User: The target is trans-L-3-hydroxyproline dehydratase: MESALAVSRLPPHDPGTPVLSVVDMHTGGEPLRIVLAGCPEVSGPTLLAKRRYMRQHLDHVRRRLMFEPRGHRDMYGAVLVPSELQDAHLGVLFLHNEGYSSMCGHAVLALGRFALDFGLVPAPAAGTREARVNIHCPCGLVTAFVACEDGRSHGPVRFHSVPAFVLATGNGRDLSSPGQSCNRDATNNINGVSRLELSQLTHPACPCN

The starting minibinder is: MKWVRLNPLSNGRAVLEITADEEIWKELKEVAKKLENGEPSVEIEINGKKFRVFAIDLDDISDKTALLEVEEI

Computed backbone of the complex, before any changes:
């Protein structure tokens, strides 16, 4: 018998009040706040255009999610967007206290598990032990590999790094780092689903707030 | 230090990630202005390699890192 009141449903929201619904996850203690609903449409024909749009027109959403009291200095966020790439399962914009990043390894691991378990990718074929989740990040297309059993995540998540080149001032040189597997232990990836409701988004440009 | 990361996309384009100093940042701002002014693409050269730039986003909130959507030419 429950010792506290059980709430079977939440009261209806006032339609004029903005609400962000989120899931909070972590990878080895590194947090990721995934926005499920409530973010205004992020316009743009490409992922890069969408990141620019969010930075220029929706940055108050990032600040609300990332800054205290609802976030903290180490909080990371993910806004899910459509991708223009045919082979991407989802697009993502990464948020943090200092702005927008191009890549976030702990977030890719969490998003891989999230996408499989929340049905953002086709169900894996019977007997599949590792599902592929193609995530269109600002840096490019990153594939997460999610250990799975019976179509649900079960075990570690890993991904491959993208190559990099170093450009020296006044001297050209190619220094490529071929893709590498990041085999981080998935037993630390997921244990926090929460809903963050914001009764009103307050624009931080007003210093009296 | 200036460095460049090239990340292929499945549509025949790629993303260049550039950590720019002040001089390069000024050049990238000019690329952004040309694209905003309606040019369909802008050609640039980095270390003897030529690229056609279709989109650019300059993140000047945290550091001088730019993302460019390109084709190598």
């Amino acid at each position: 018998m429950e010792s506290a009141l059980a709430v079977s449903r939440l009261p209806p929201h006032d339609p004029g009040t903005p609400v962000l619904s989120v899931v909070d996850m972590h990878t080895g203690g590194e947090p990721l706040r995934i926005v499920l609903a409530g973010c205004p449409e992020v316009s743009g024909p490409t992922l890069l255009a969408k990141r620019r749009y969010m930075r220029q027109h929706l940055d108050h959403v990032r600040r609300r999610l990332m800054f205290e009291p609802r976030g903290h200095r180490d909080m990371y966020g993910a806004v899910l967007v459509p991708s223009e790439l045919q082979d991407a399962h989802l697009g993502v914009l990464f948020l943090h206290n200092e702005g927008y990043s191009s890549m976030c390894g702990h977030a890719v691991l969490a998003l891989g598990r999230f996408a499989l378990d929340f049905g953002l990718v086709p169900a894996p074929a019977a007997g599949t032990r590792e599902a592929r989740v193609n995530i269109h990040c600002p840096c490019g297309l990153v594939t997460a590999f999610v250990a799975c059993e019976d179509g649900r995540s079960h075990g570690p998540v890993r991904f491959h790094s993208v190559p990099a080149f170093v450009l020296a001032t006044g001297n050209g040189r190619d220094l490529s780092s071929p893709g590498q597997s990041c085999n981080r232990d998935a037993t630390n990836n997921i244990n926090g689903v929460s809903r963050l409701e914001l009764s009103q988004l307050t624009h931080p440009a007003c210093p009296c707030n | 230090m200036k460095w460049v990361r090239l990340n292929p996309l499945s549509n025949g384009r790629a993303v260049l990630e550039i950590t720019a100093d002040e001089e390069i940042w000024k050049e990238l701002k000019e690329v952004a202005k040309k694209l905003e002014n309606g040019e369909p693409s802008v050609e640039i050269e980095i270390n003897g390699k030529k690229f056609r730039v279709f989109a650019i986003d300059l993140d000047d909130i945290s550091d001088k890192t730019a993302l460019l959507e390109v084709e190598e030419i």

Model: Every structure and outcome here is predicted from models of the two proteins together, not measured.

User: What does R5L do in the binder's first strand?

Model: It ranks about level with the starting design, which remains the parent sequence. Arginine lies against target P163 and A164, whereas leucine meets V166. The strand gains backbone hydrogen bonds to target F165 and L167, but binder L9 leaves target L85, so the changes may offset each other.

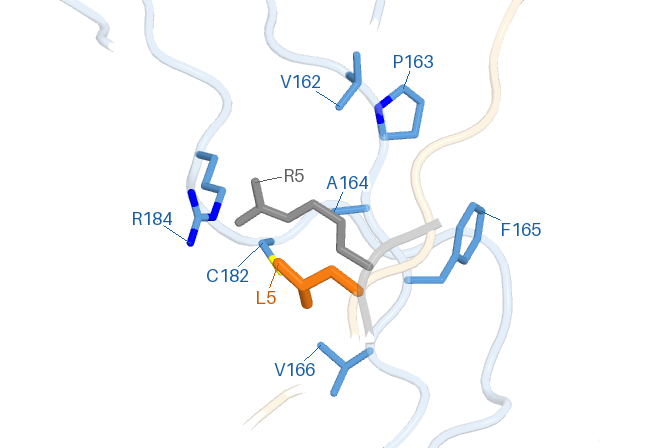
R5L near target P163, A164 and V166, with the old side chain gray, the new one orange and target residues blue. These views use one predicted model apiece and draw its polar contacts as dashes; only those that persist from model to model count as bonds in the text.

User: How about V4M+N11I?

Model: This mutant ranks far lower. In the parent sequence, first-strand V4 rests on target L167 and loop residue N11 on target L85. The mutant cannot be placed reliably on the target, and neither swap can be singled out.

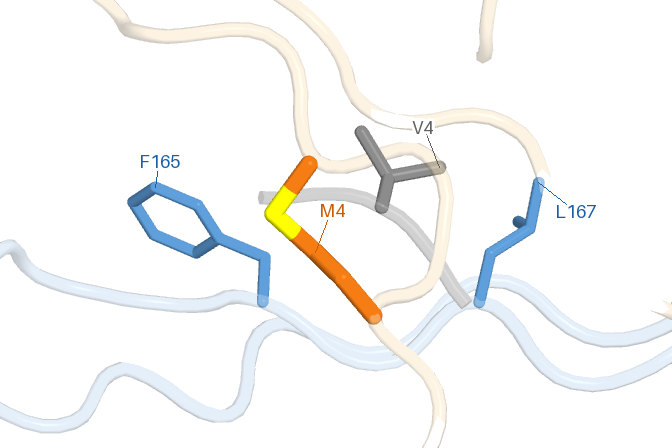
V4M overlaid on the parent pose, beside target F165 and L167.

User: And N47F, in a binder loop?

Model: The prediction is essentially unchanged. Phenylalanine keeps asparagine's contact with target L167 and also reaches A168 and L175, but the extra nonpolar contact brings no evident benefit.

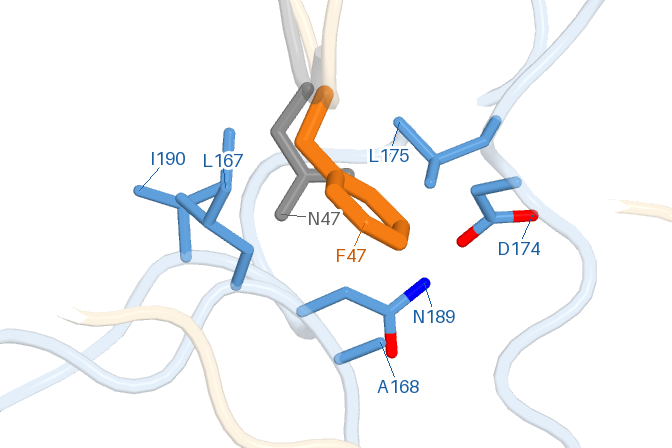
N47F near target L167, A168 and L175, with the old binder overlaid on the new pose.

User: What happens with E36Y+L67F?

Model: It underperforms in silico. On the binder's helix, tyrosine replaces a salt bridge to target R52 with a hydrogen bond and packing. In the fifth strand, phenylalanine retains target L48, R51 and S102 but loses P138. Either the lost charge pair or the bulkier ring could be responsible.

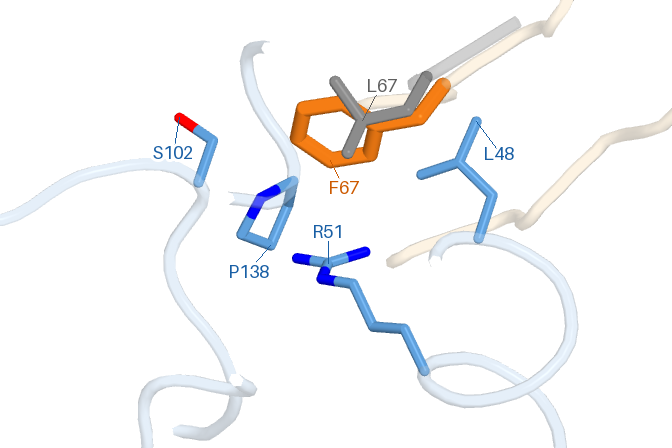
L67F among target L48, R51, S102 and P138.

User: How does V4L fare?

Model: It roughly ties with the parent sequence. Leucine loses valine's steady contact with target L167, and binder R5 leaves target A164, suggesting that neither contact is essential here.

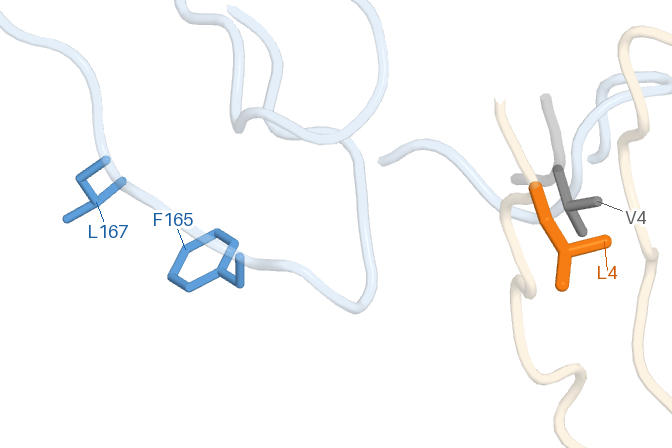
V4L beside target F165 and L167.

User: What comes of M1E+E69H?

Model: The calculation strongly disfavors it. Binder M1 only skims target V166 through A168, while fifth-strand E69 sits near the like-charged target E84. Removing that repulsion might seem helpful, but the mutant has no dependable placement, leaving the cause unresolved.

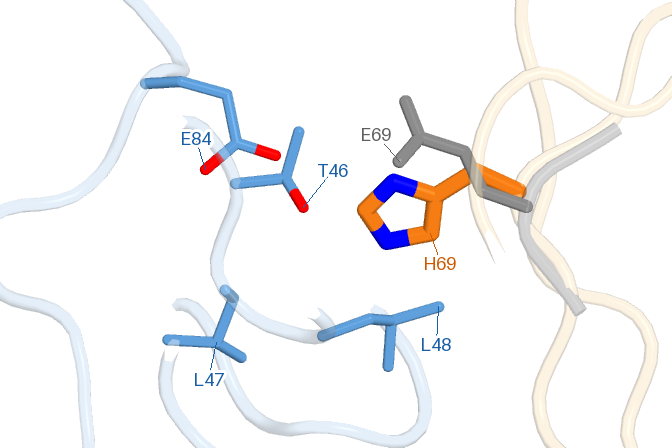
E69H near target T46, L48 and E84.

User: What about V4L+V15Q?

Model: That pair comes out behind in the prediction. Binder L4 touches target L167, as valine does. In the second strand, glutamine trades valine's packing against target C139 for hydrogen bonds to the backbone of P138 and G140, while binder L9 loses target G140. Since V4L alone is neutral, V15Q is the likelier cause, perhaps because this spot suits a small nonpolar group.

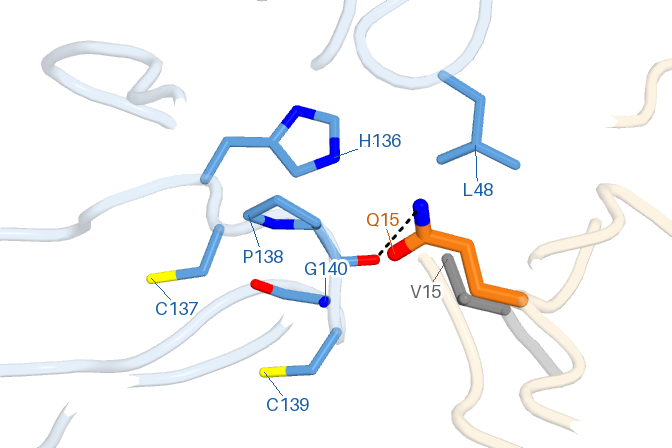
V15Q near target P138, C139 and G140.

User: And M1V+K2E, at the binder's N-terminus?

Model: The ranking hardly moves. Position 1 only grazes the target with either residue, and glutamate merely brushes target T169 and N171, where lysine rests against T169. These side chains appear to contribute little.

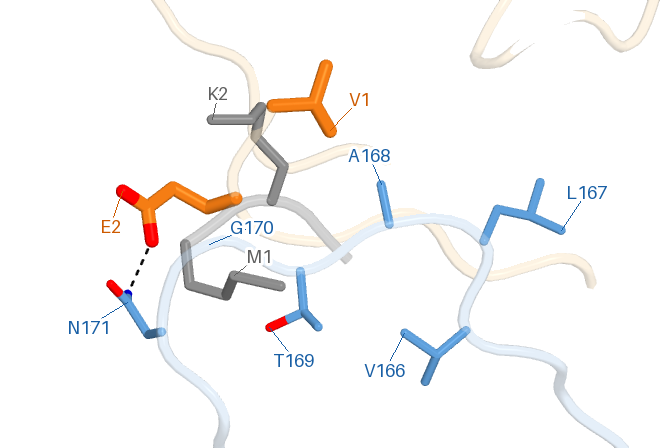
M1V and K2E near target T169 and N171.

User: What does L6F+E69L do?

Model: It comes out about even. Phenylalanine keeps leucine's contact with target F165 and adds L167, and the first strand gains backbone hydrogen bonds to both. Binder L69 sheds the charge beside target E84 and meets T46. These apparent gains don't explain the flat result.

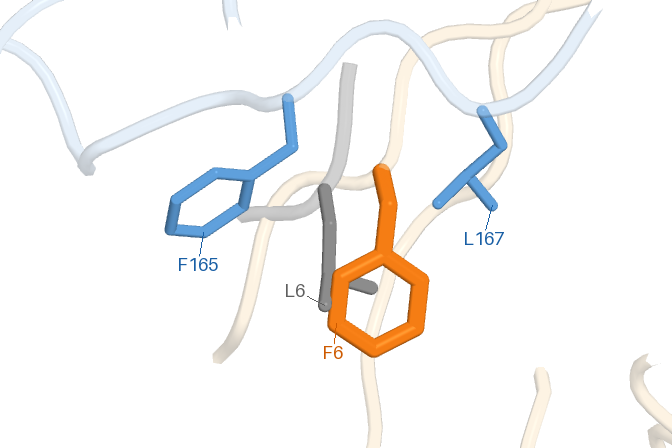
L6F beside target F165 and L167.

User: How about L6K+N7R?

Model: This mutant ranks far higher and becomes the parent sequence. Lysine gives up leucine's packing on target F165. Arginine loses asparagine's hydrogen bond to the target C139 backbone, but still lies against C139 and V162 and extends to G140 and V142. Binder K2 and P8 gain backbone hydrogen bonds to target L167 and L141 respectively, although binder E36 loses its salt bridge. Arginine's reach and better strand pairing may both help, but neither swap is isolated.

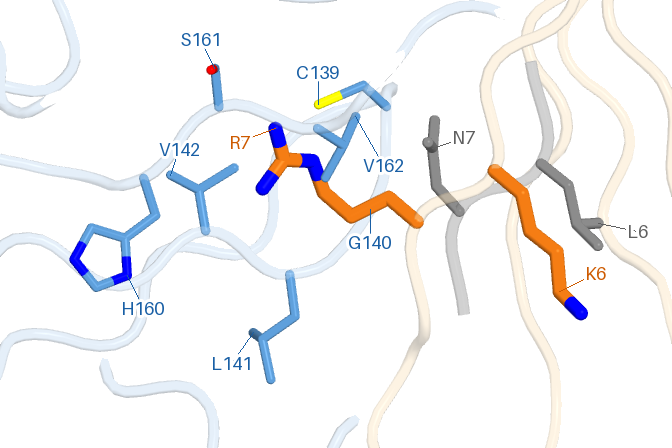
L6K and N7R near target C139, G140, V142 and V162.

User: What happens with M1G+K2I?

Model: It ranks lower. Position 1 stays marginal, while position 2 leaves target L167 and bonds to the G170 backbone instead. The binder shifts, pairing its V4 with target L167 and A168 instead of F165, and its K6 with F165. The contacts alone don't show why this is worse.

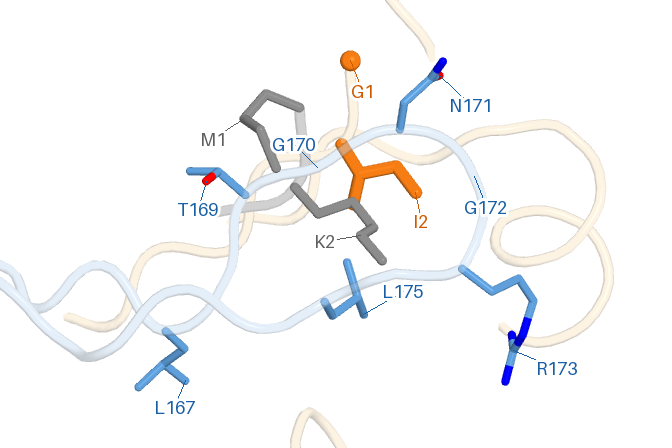
M1G and K2I near target L167, T169 and G170.

User: And E36D+E69Q?

Model: It outperforms the parent sequence in silico and takes its place. The shorter aspartate restores the salt bridge to target R52, and glutamine turns a like-charge encounter with target E84 into a hydrogen bond. The binder also shifts, its V4 pairing with target L167 and A168 and its K6 with F165. Better charge matching plausibly helps, though either swap could be responsible.

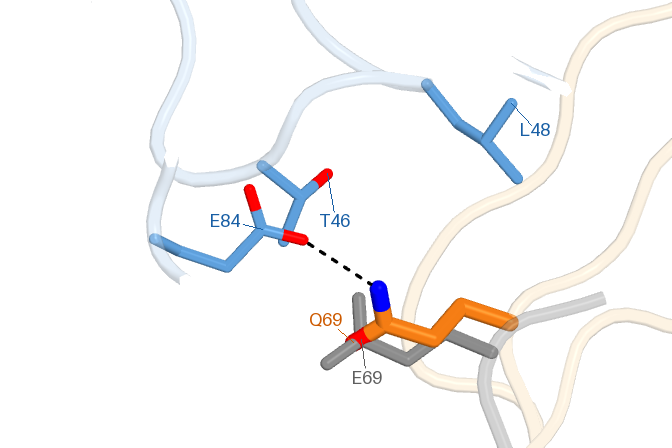
E69Q near target T46, L48 and E84.

User: How does D57I+L67F fare?

Model: It falls far behind in the prediction, with no trustworthy pose. In the parent sequence, fourth-strand D57 forms salt bridges with target R51, R52 and R55, which isoleucine cannot do, and L67 nestles against target L48, S102 and P138. Losing the acid is a likely cause, but L67F also appears in an earlier losing mutant.

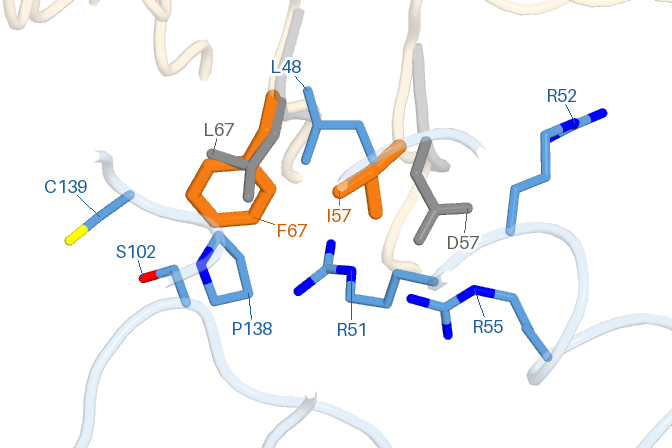
D57I and L67F overlaid on the parent pose, near target L48, R51, R52, R55 and P138.

User: What about R7H+Q69E?

Model: The calculation has no real preference, so the parent sequence stays. Histidine keeps target A164 but loses C139. Glutamate again faces target E84, yet hydrogen-bonds to T46, and binder A55 and D57 gain contact with target L48. Gains and losses may balance.

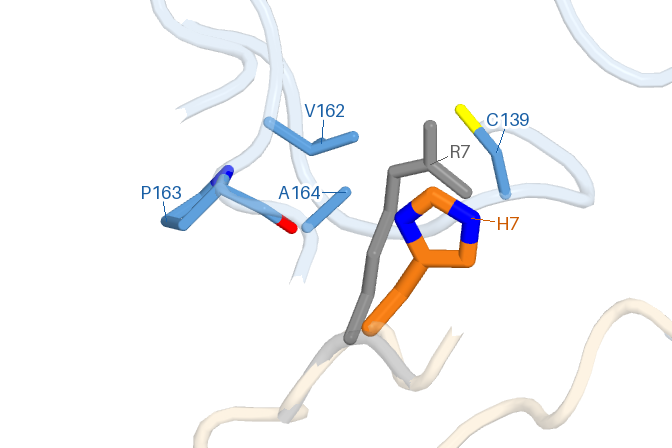
R7H near target C139 and A164, with the old binder overlaid on the new pose.

User: And R7L?

Model: It underperforms by a wide margin in silico. Leucine keeps target C139 and trades A164 for V162, while binder V4 and K6 lose their backbone hydrogen bonds to target F165, L167 and A168. Position 7 seems to influence how the whole strand sits, in a way leucine's packing doesn't reproduce.

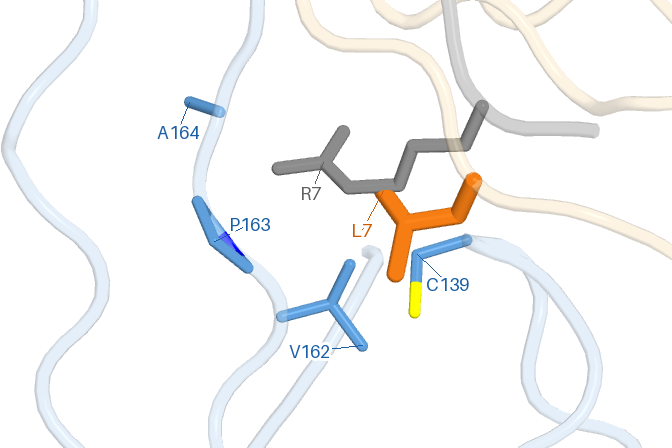
R7L near target C139, V162 and A164.

User: What does W3K do?

Model: It comes out ahead in the prediction and is the new parent sequence. First-strand tryptophan rests on target T169, whereas lysine only grazes V166, and binder V4 loses its backbone bond to target A168. The contacts don't explain the gain, though a charged side chain may suit a largely exposed position.

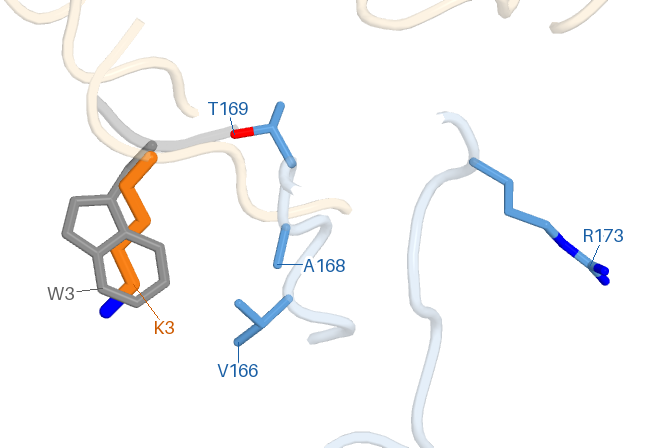
W3K near target V166, A168 and T169.

User: How about R7G+L67I?

Model: This mutant is heavily disfavored by the calculation. Isoleucine keeps leucine's contacts with target L48, S102 and P138, but glycine gives up arginine's packing on C139 and A164. The binder shifts, losing backbone bonds to target F165 and L167 while gaining one to L141. Glycine's flexibility and missing side chain make R7G the likelier cause, though it isn't isolated.

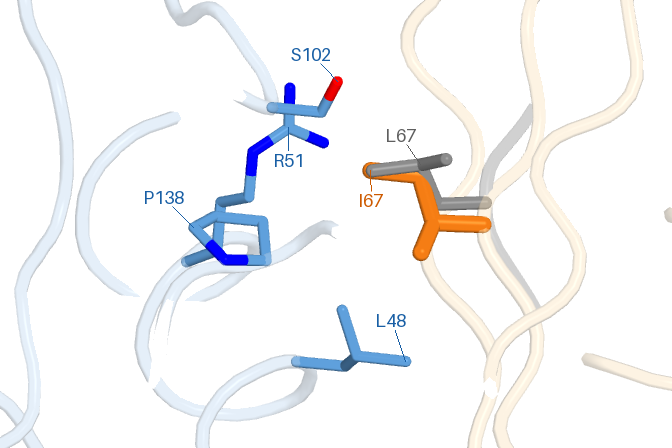
L67I among target L48, R51, S102 and P138.

User: Which design is best overall?

Model: The one carrying W3K+L6K+N7R+E36D+E69Q ranks far above the start, with a confidently predicted interface: MKKVRKRPLSNGRAVLEITADEEIWKELKEVAKKLDNGEPSVEIEINGKKFRVFAIDLDDISDKTALLQVEEI

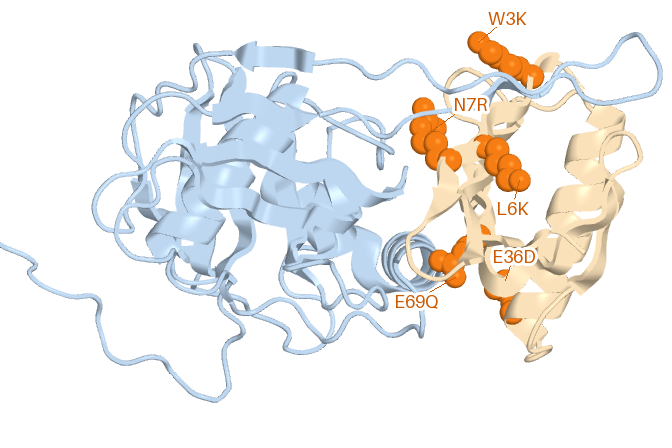
The final complex, with the target pale blue, the binder pale orange and side chains that differ from the start as orange spheres.

User: What does this target want from a binder?

Model: The predictions favor a first strand whose positions 4 and 6 pair by backbone with target L167 and F165, with lysine over tryptophan at 3 and arginine at 7 against target C139 and A164. Histidine at 7 is tolerated, at least alongside Q69E.

They also favor acids facing the target's arginine-rich helix, with binder D57 bridging to target R51, R52 and R55, and binder D36 to R52. Modest nonpolar side chains suit binder position 15, against target C139, and binder position 67, against target L48, S102 and P138. Neutral binder Q69 fits beside target E84 but seems dispensable.

The clearest thing to avoid is leucine at binder position 7. Paired swaps also cast doubt on glycine there, glutamine at 15, phenylalanine at 67 and removing the acid at 36 or 57. Simply adding nonpolar contact around target L167 brings no predicted gain.